Interviewer: The target is the molecular chaperone Hsp90 from Kocuria, possibly a single domain of it: MITGTLESIDGAENIVLTRDVPAPIDEVWDAFTVSGRLALWFGTWSGDPASGEVEVSMAFEEEAGSEPYVIVACDKPRHLRVHNLHEDPAQIWTVDVQFSETEGGTHVKFAMPLPPGMEVKYVGAGWEYYLDRMVETVETGQISTKEWPPYEALMAEYESELG

The starting minibinder is: SEEEEIRALVRELFERLREHRKDREASRAIRDEFVERFAPFRDRIDLIKRVRGDLSLEYPPEPLSFFYNQLAGISIVRRLRQQ

Computed backbone of the complex, before any changes:
Amino acid sequence: MITGTLESIDGAENIVLTRDVPAPIDEVWDAFTVSGRLALWFGTWSGDPASGEVEVSMAFEEEAGSEPYVIVACDKPRHLRVHNLHEDPAQIWTVDVQFSETEGGTHVKFAMPLPPGMEVKYVGAGWEYYLDRMVETVETGQISTKEWPPYEALMAEYESELG
Amino acid sequence: SEEEEIRALVRELFERLREHRKDREASRAIRDEFVERFAPFRDRIDLIKRVRGDLSLEYPPEPLSFFYNQLAGISIVRRLRQQ
């Protein structure tokens, strides 16, 4: 079952996924921003964030590459916005993550502007997978055990519901 | 067939991008090369897009690798239209 929706934000169509995480906002923030915590579900980063750029390396894909990312906003513990640094504008993509406190923990709003020509089915299932891994790691403190193949079916669901 | 030729090209594109994910210059050269290799099929962009979608369902890369492959394909199609 998909959780993502399409939302126009600042004149651009975004895929938006939300999660309610039963943990304090600082712990959920750390899951996105502390390299050892991000490593449990997505990848690692290195470098000096004060420079405005970090190198992000994907940890859970066979062809895990690394590339520089520009930090657009890093307003702990509420707002993280980054995009990859790439000379070809068609290869640039942005994620915007907003965090807010709830009675049960933390609400995460994950938004990604769809690159021009990108169909939502090509991005939605992947973020369902990685965000579910994120929630698992915050709850367990351990590396995520979720695997990709079960999430492939969500591509068709995204096409049917939102395409 | 035309579809078989396009399928072979898309498969090769995805495999080579995977092999050179960490090398920006090689990845750019691959995208540039494939703009030219897809040029004979400029009037069949609909088929290129369909094959790209079909191979994404058959070629099981992890989701981020898959996403980058689609970005490359979108860039190539855009450049074909501009020629």
């Amino acid at each position: 079952m998909i959780t993502g929706t399409l939302e126009s934000i600042d004149g651009a169509e975004n895929i938006v996924l939300t999660r309610d995480v039963p943990a304090p906002i600082d712990e959920v923030w750390d899951a996105f921003t502390v390299s050892g915590r991000l490593a449990l579900w997505f990848g690692t980063w290195s470098g000096d964030p004060a420079s405005g750029e970090v190198e992000v390396s994907m940890a859970f894909e066979e062809e895990a590459g690394s590339e520089p990312y520009v930090i657009v906003a890093c307003d702990k513990p509420r707002h993280l916005r980054v995009h990859n640094l790439h000379e070809d504008p068609a290869q640039i993509w942005t994620v915007d993550v907003q965090f807010s406190e709830t009675e049960g923990g933390t609400h995460v709003k994950f938004a990604m502007p769809l690159p021009p020509g990108m169909e939502v089915k090509y991005v939605g299932a992947g973020w369902e997978y990685y965000l579910d891994r994120m929630v698992e790691t915050v709850e367990t403190g351990q590396i995520s055990t979720k695997e990709w193949p079960p999430y492939e079916a969500l591509m068709a669901e995204y096409e049917s519901e939102l395409g | 067939s035309e579809e078989e030729e396009i399928r072979a090209l898309v498969r090769e594109l995805f495999e080579r991008l995977r092999e050179h994910r960490k090398d920006r210059e090689a990845s750019r050269a691959i995208r540039d090369e494939f703009v030219e290799r897809f040029a004979p099929f400029r009037d069949r962009i609909d088929l290129i897009k369909r094959v790209r979608g079909d191979l994404s369902l058959e070629y099981p890369p992890e989701p981020l690798s898959f996403f980058y492959n689609q970005l490359a394909g979108i860039s190539i199609v855009r450049r074909l239209r501009q020629q």

Designer: All structures and binding outcomes here come from computation, not experiment.

Interviewer: What happens with R21F and R28K in the binder?

Designer: The mutant ranks far worse and has no reliable pose. Loop residue Arg21 only grazes the target, while Arg28, in helix 2, forms a salt bridge with target Glu87. Lysine keeps the charge but has a shorter reach, and phenylalanine adds a hydrophobic ring near acidic residues. Either could be responsible.

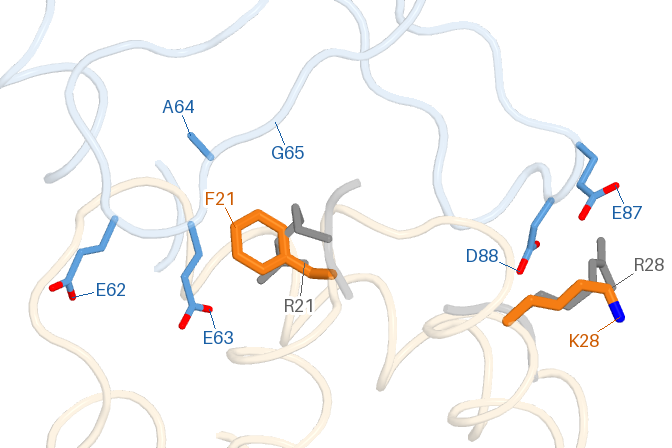
R21F and R28K near target Glu63 and Glu87, with old side chains gray, new ones orange and target residues blue. Only one of the repeated predictions is pictured each time, with dashes for its possible hydrogen bonds; the discussion ignores those that don't recur across predictions.

Interviewer: And P61S with F67L?

Designer: The modelled interface improves, making this the parent, the design that further mutations build on. In helix 4, Leu67 keeps phenylalanine's packing against target Trp93, Met112 and Val123, though not Met118. Loop residue Ser61 gives up proline's backbone hydrogen bond to target Trp148. Binder Leu64 gains target Phe42 and Trp127, while binder Ser65 loses its hydrogen bonds to target Glu61. The loop may settle differently, but neither mutation can take sole credit.

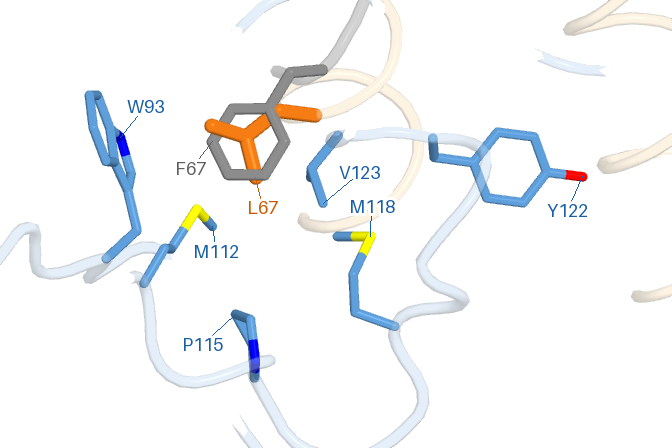
F67L among target Trp93, Met112, Met118 and Val123.

Interviewer: How about R18Y and L71F?

Designer: They are predicted to weaken binding greatly, leaving the docking uncertain. Tyrosine cannot keep the salt bridge from Arg18, in helix 1, to target Glu62. Leu71, in helix 4, fits against target Gln91, Pro115 and Met118, where a rigid ring may be awkward.

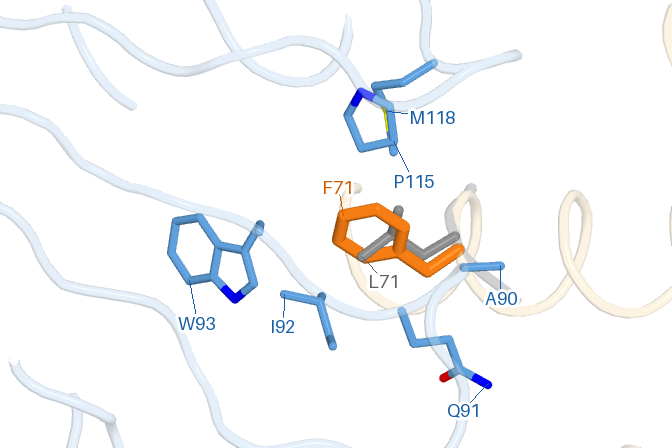
L71F beside target Gln91, Pro115 and Met118.

Interviewer: What do P63Q and I74V do?

Designer: The mutant is predicted to bind much worse, with no dependable placement. The parent's loop residue Pro63 rests against target Tyr129, Tyr130 and Trp148, and its helix 4 residue Ile74 against Gly117 and Met118. Glutamine is more polar and flexible than proline, and valine is shorter than isoleucine, so both patches could suffer.

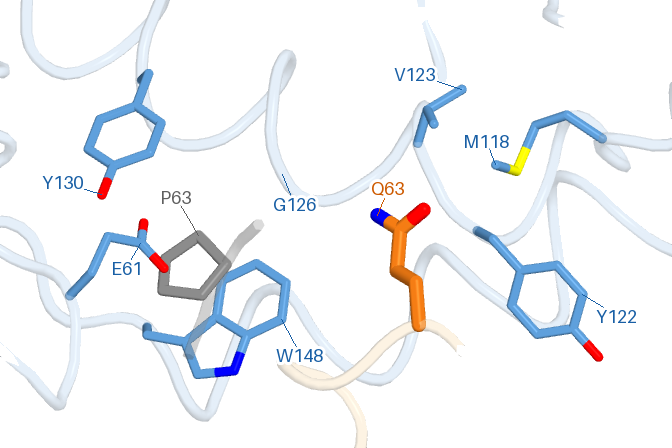
P63Q overlaid on the parent's pose, near target Tyr130 and Trp148.

Interviewer: Suppose we combine R24Y, E62V, L71A and A72S?

Designer: That ranks far worse, and no convincing complex emerges. Binder Arg24 and Ala72 make only glancing contact in the parent. Valine removes the charge of binder Glu62 from an acidic target loop, which looks helpful, but alanine strips away most of Leu71's packing surface. I suspect that loss, without being able to isolate it.

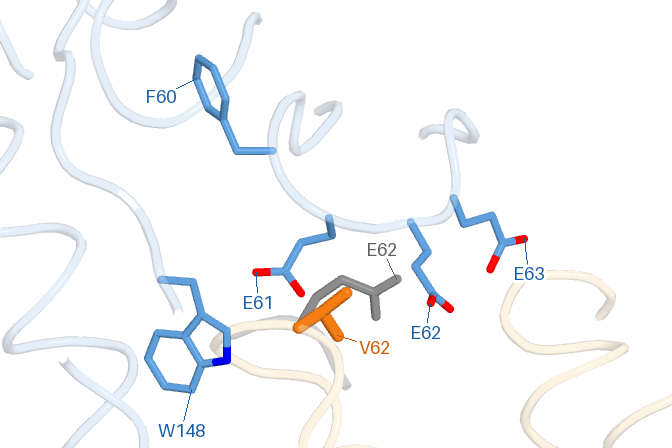
E62V beside target Glu61, Glu62 and Glu63.

Interviewer: What about P63K and Q70M?

Designer: The modelled interface deteriorates sharply, with no trustworthy pose. Lysine brings a long, charged chain to the aromatic patch that holds binder Pro63. Gln70, in helix 4, lies against target Met118 and Tyr122, where methionine seems chemically reasonable, but its own effect is hidden.

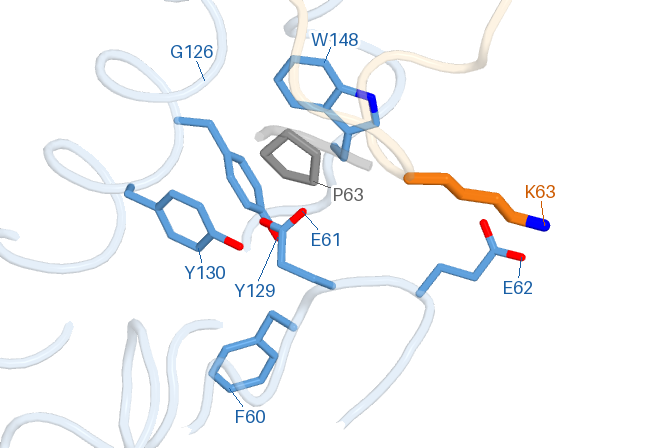
P63K overlaid on the parent's pose, near target Tyr129, Tyr130 and Trp148.

Interviewer: Take H20A, R21K, R31Q and I74P.

Designer: Predicted binding is far weaker, and the binder's position is unresolved. Its His20 and Arg21 offer little contact to lose. Glutamine, however, cannot form the salt bridge between Arg31, in helix 2, and target Asp88. Proline at 74 also lacks the backbone hydrogen that a helix needs, so it could distort helix 4.

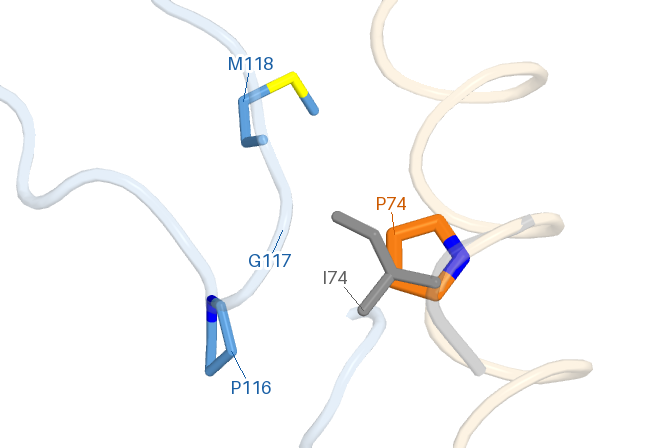
I74P beside target Pro116, Gly117 and Met118.

Interviewer: How do L57K, P63I, Q70L and A72K fare?

Designer: They rank much worse, without a credible pose. Lysine puts a charge where Leu57, in helix 3, meets target Met155, and another at binder position 72, on the interface's edge. Ile63 and Leu70 are hydrophobic but differently shaped from the residues they replace. The cause could lie with any of them.

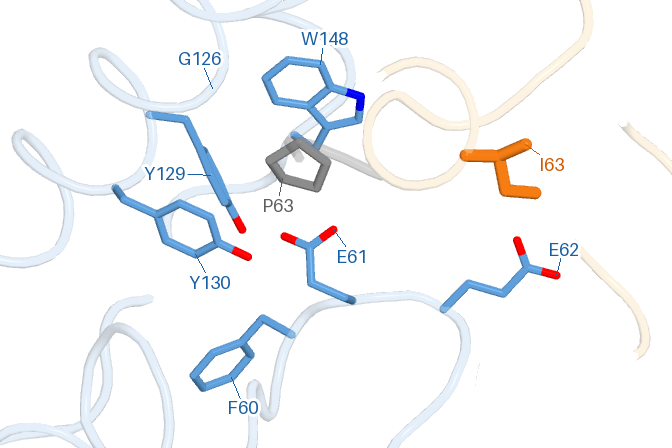
P63I overlaid on the parent's pose, near target Tyr129, Tyr130 and Trp148.

Interviewer: And P60G by itself?

Designer: The ranking is essentially unchanged, so the parent stays. Loop residue Pro60 has no persistent target contact, and glycine merely brushes target Trp148 and Glu152. Binder Ser56 and Leu71 gain packing on target Tyr122 and Trp93 respectively, while binder Arg18 loses its salt bridge. These shifts may cancel out.

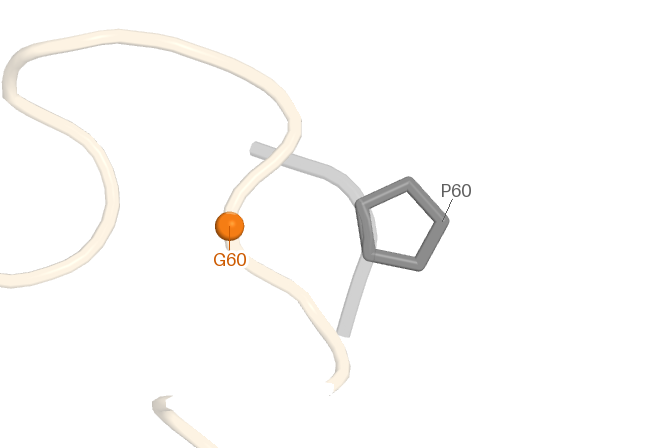
P60G with the parent binder overlaid on the mutant's pose.

Interviewer: What comes of S56I, E62S, L64M and L71Y?

Designer: The mutant is predicted to bind far worse, despite some attractive contacts. Binder Ile56 packs against target Tyr122, Ser62 hydrogen-bonds to target Glu61, and Tyr71 adds target Trp93 and Met112. But Met64 trades target Phe42 for Gly126, binder Leu57 leaves target Met155, and binder Tyr68 loses its hydrogen bond to Trp93. Larger side chains may displace their neighbours.

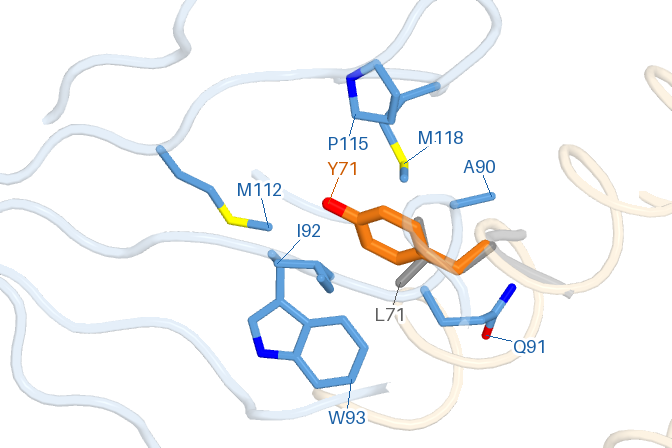
L71Y among target Gln91, Trp93, Met112 and Met118.

Interviewer: Consider H20K, R31K, L67V and Q70F.

Designer: The modelled interface deteriorates badly, and no clear pose remains. Binder position 20 has no regular contact, and Lys31 retains a positive charge for target Asp88. In helix 4, valine may fall short of target Trp93, Met112 and Val123, while phenylalanine could crowd Met118 and Tyr122.

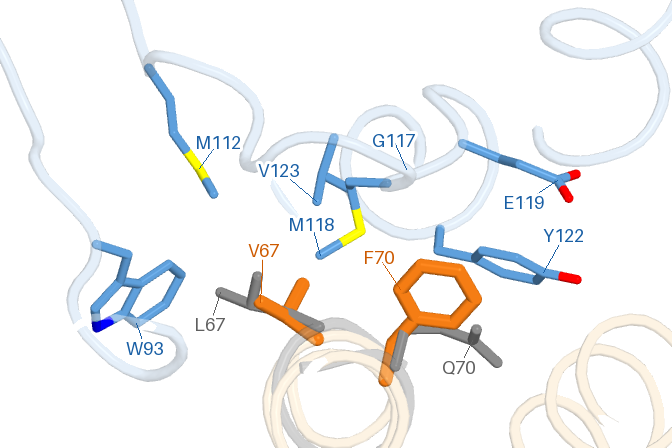
L67V and Q70F near target Trp93, Met118, Tyr122 and Val123.

Interviewer: What about L9I, R31A, P63S and I74N?

Designer: Together they rank far worse. Binder position 9 stays off the interface, and Ala31 loses the salt bridge to target Asp88. Ser63 hydrogen-bonds to target Glu61 but lets go of Tyr130. Asn74 bonds to the backbone of target Pro116 and Gly117 but leaves Met118. The new polar contacts apparently cannot repay what is lost.

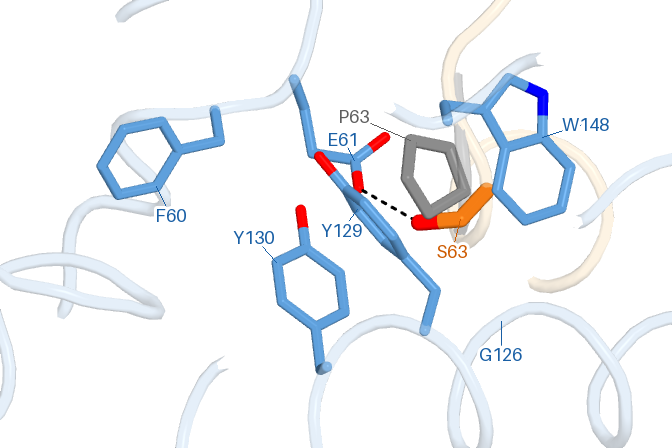
P63S near target Glu61, Tyr129, Tyr130 and Trp148.

Interviewer: What does L71S do alone?

Designer: It is predicted to weaken binding. Serine finds the backbone of target Ala90, but gives up leucine's backbone hydrogen bond to Gln91 and its packing against Gln91, Pro115 and Met118. Binder Leu64 also loses target Phe42 and Met58. A small polar side chain seems unable to fill this site.

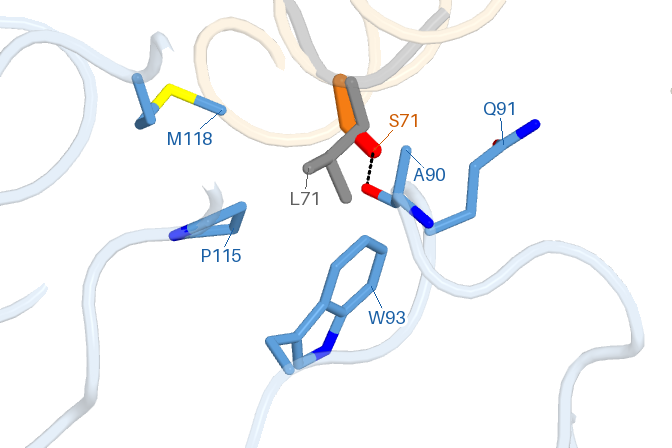
L71S near target Ala90, Gln91, Pro115 and Met118.

Interviewer: And E19K, R31L, L67I and L71Y together?

Designer: That mutant ranks much worse, with its docking in doubt. Binder Glu19 only skims target Glu63, but Leu31 forfeits the salt bridge to target Asp88. Isoleucine at 67 branches closer to the backbone than leucine, and tyrosine at 71 adds bulk a helical turn away, which may spoil the fit of helix 4.

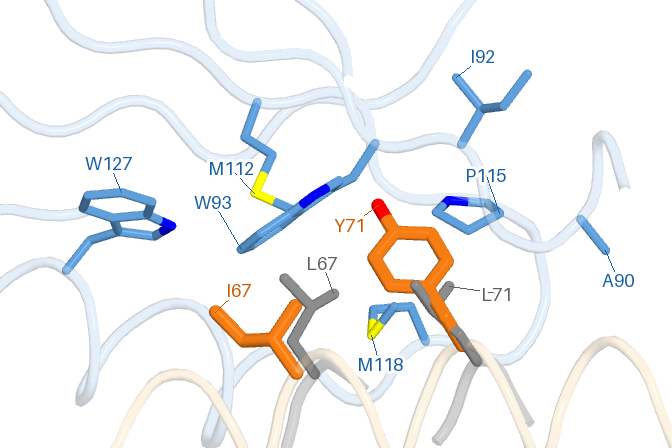
L71Y and L67I near target Trp93, Met112, Pro115 and Met118.

Interviewer: What if L71Y is the only mutation?

Designer: The mutant is predicted to bind worse. Tyrosine keeps leucine's packing partners and adds target Trp93, yet the backbone hydrogen bond to Gln91 disappears. Binder Arg18 loses its salt bridge, and Leu64 its packing on target Phe42 and Glu61. With serine also ranking worse, I infer that this site favors leucine's size and shape.

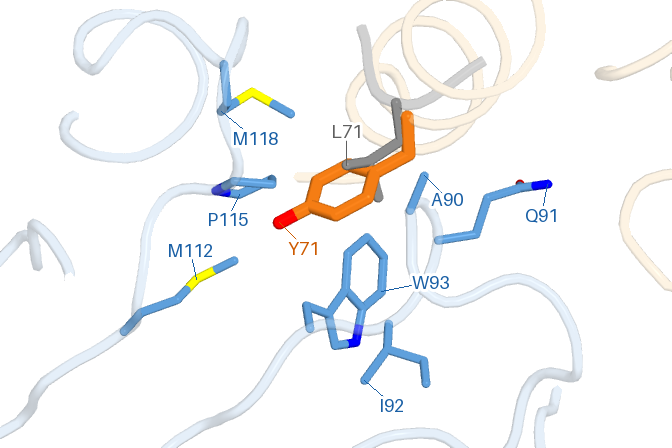
L71Y beside target Gln91, Trp93, Pro115 and Met118.

Interviewer: And E62S on its own?

Designer: It is predicted to strengthen binding and becomes the parent. The binder's Glu62 holds a negative charge close to the target's Glu61 and Glu62. Serine keeps the packing and the hydrogen bond to the target Glu62 backbone, and adds one to Glu61. It probably swaps repulsion for attraction, a benefit that other mutations evidently outweigh in the earlier combination.

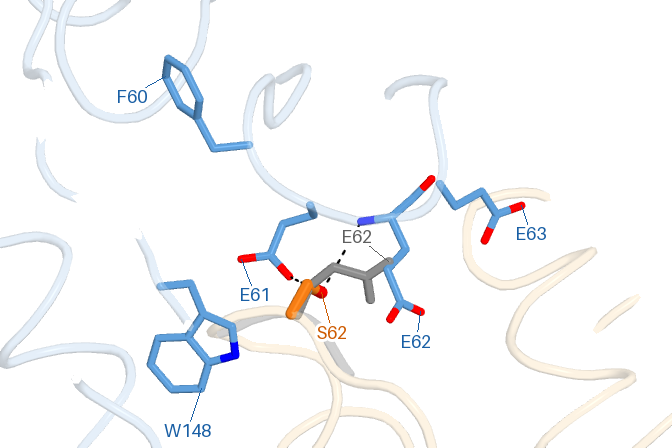
E62S beside target Glu61, Glu62 and Glu63.

Interviewer: How about E19K, P63V, L67Q and A72S?

Designer: The ranking is far worse, and the pose is unreliable. Binder positions 19 and 72 are peripheral. Valine removes Pro63's ring from the target's aromatic patch, while Gln67 brings a polar amide to target Trp93, Met112 and Val123. Either could undermine the hydrophobic contact.

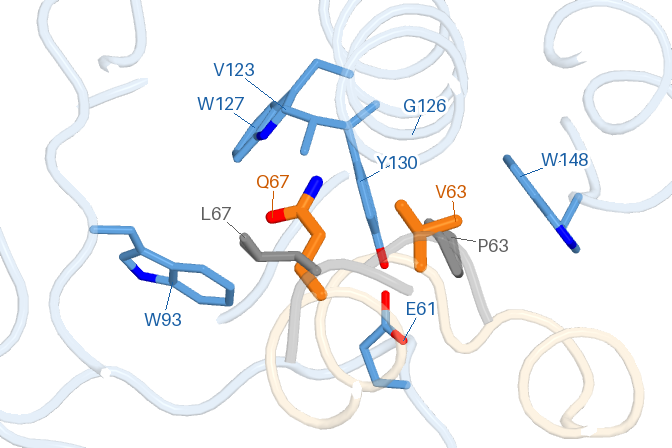
P63V and L67Q near target Trp93, Val123, Tyr130 and Trp148.

Interviewer: What happens with R31Y, G53D, D54E and P60G?

Designer: The modelled interface improves, and all of them are carried forward. Tyr31 exchanges the salt bridge to target Asp88 for a hydrogen bond to Gln91. In helix 3, Asp53 makes a backbone hydrogen bond to target Tyr122, which binder Leu57 now packs against. Glu54 and Gly60 have no lasting contacts. Binder Ser61 gains a hydrogen bond to target Glu62, although Leu64 loses target Phe42 and Tyr68 its bond to target Glu67. P60G is neutral on the earlier parent, but the credit here cannot be assigned.

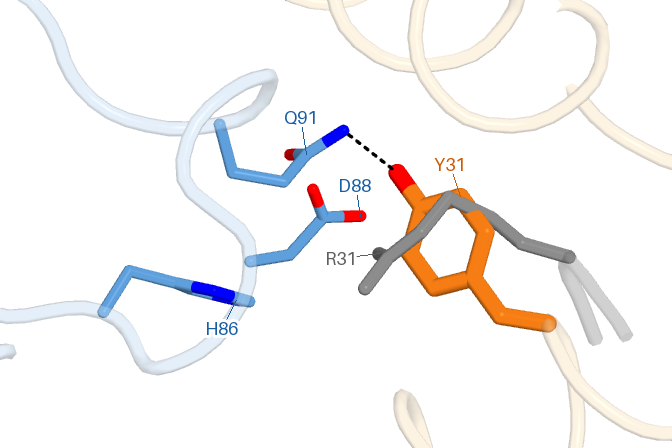
R31Y near target His86, Asp88 and Gln91.

Interviewer: Which design is best overall?

Designer: That one, carrying R31Y, G53D, D54E, P60G, P61S, E62S and F67L. It ranks far better than the start, with a confidently predicted interface.

Its sequence is: SEEEEIRALVRELFERLREHRKDREASRAIYDEFVERFAPFRDRIDLIKRVRDELSLEYGSSPLSFLYNQLAGISIVRRLRQQ

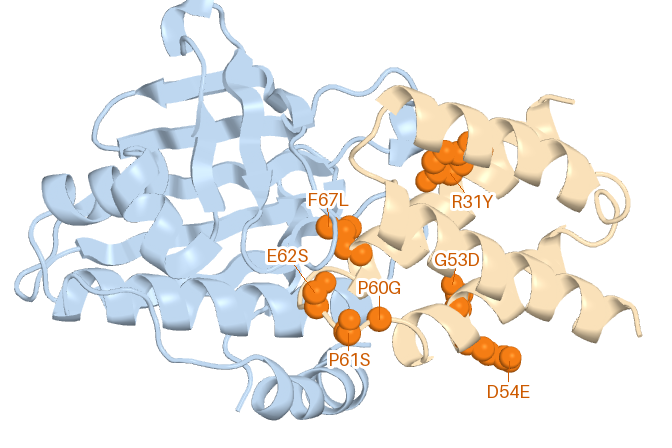
The final complex, with the target pale blue, the binder pale orange and side chains that differ from the start as orange spheres.

Interviewer: What does this target want from a binder?

Designer: The predictions favor well-fitted hydrophobic side chains along binder helix 4: Leu67 against target Trp93, Met112 and Val123, Leu71 against Gln91, Pro115 and Met118, and Ile74 against Met118. Binder Phe66, Gln70 and Leu57 flank target Tyr122. In the binder's loop, Pro63 meets target Tyr129, Tyr130 and Trp148, and Leu64 meets Trp127 and Tyr130.

Beside the target's acidic loop, they favor small, neutral hydrogen-bonders such as binder Ser61 and Ser62. Around the rim, binder Arg21, Lys22, Arg28 and Arg78 pair with target Glu63, Glu67, Glu87 and Asp88 respectively, while position 31 can do without a charge.

They argue against a negative charge at binder position 62, and against serine or tyrosine at 71. Replacing Pro63 or Ile74 also looks risky, though that evidence comes only from combined mutations.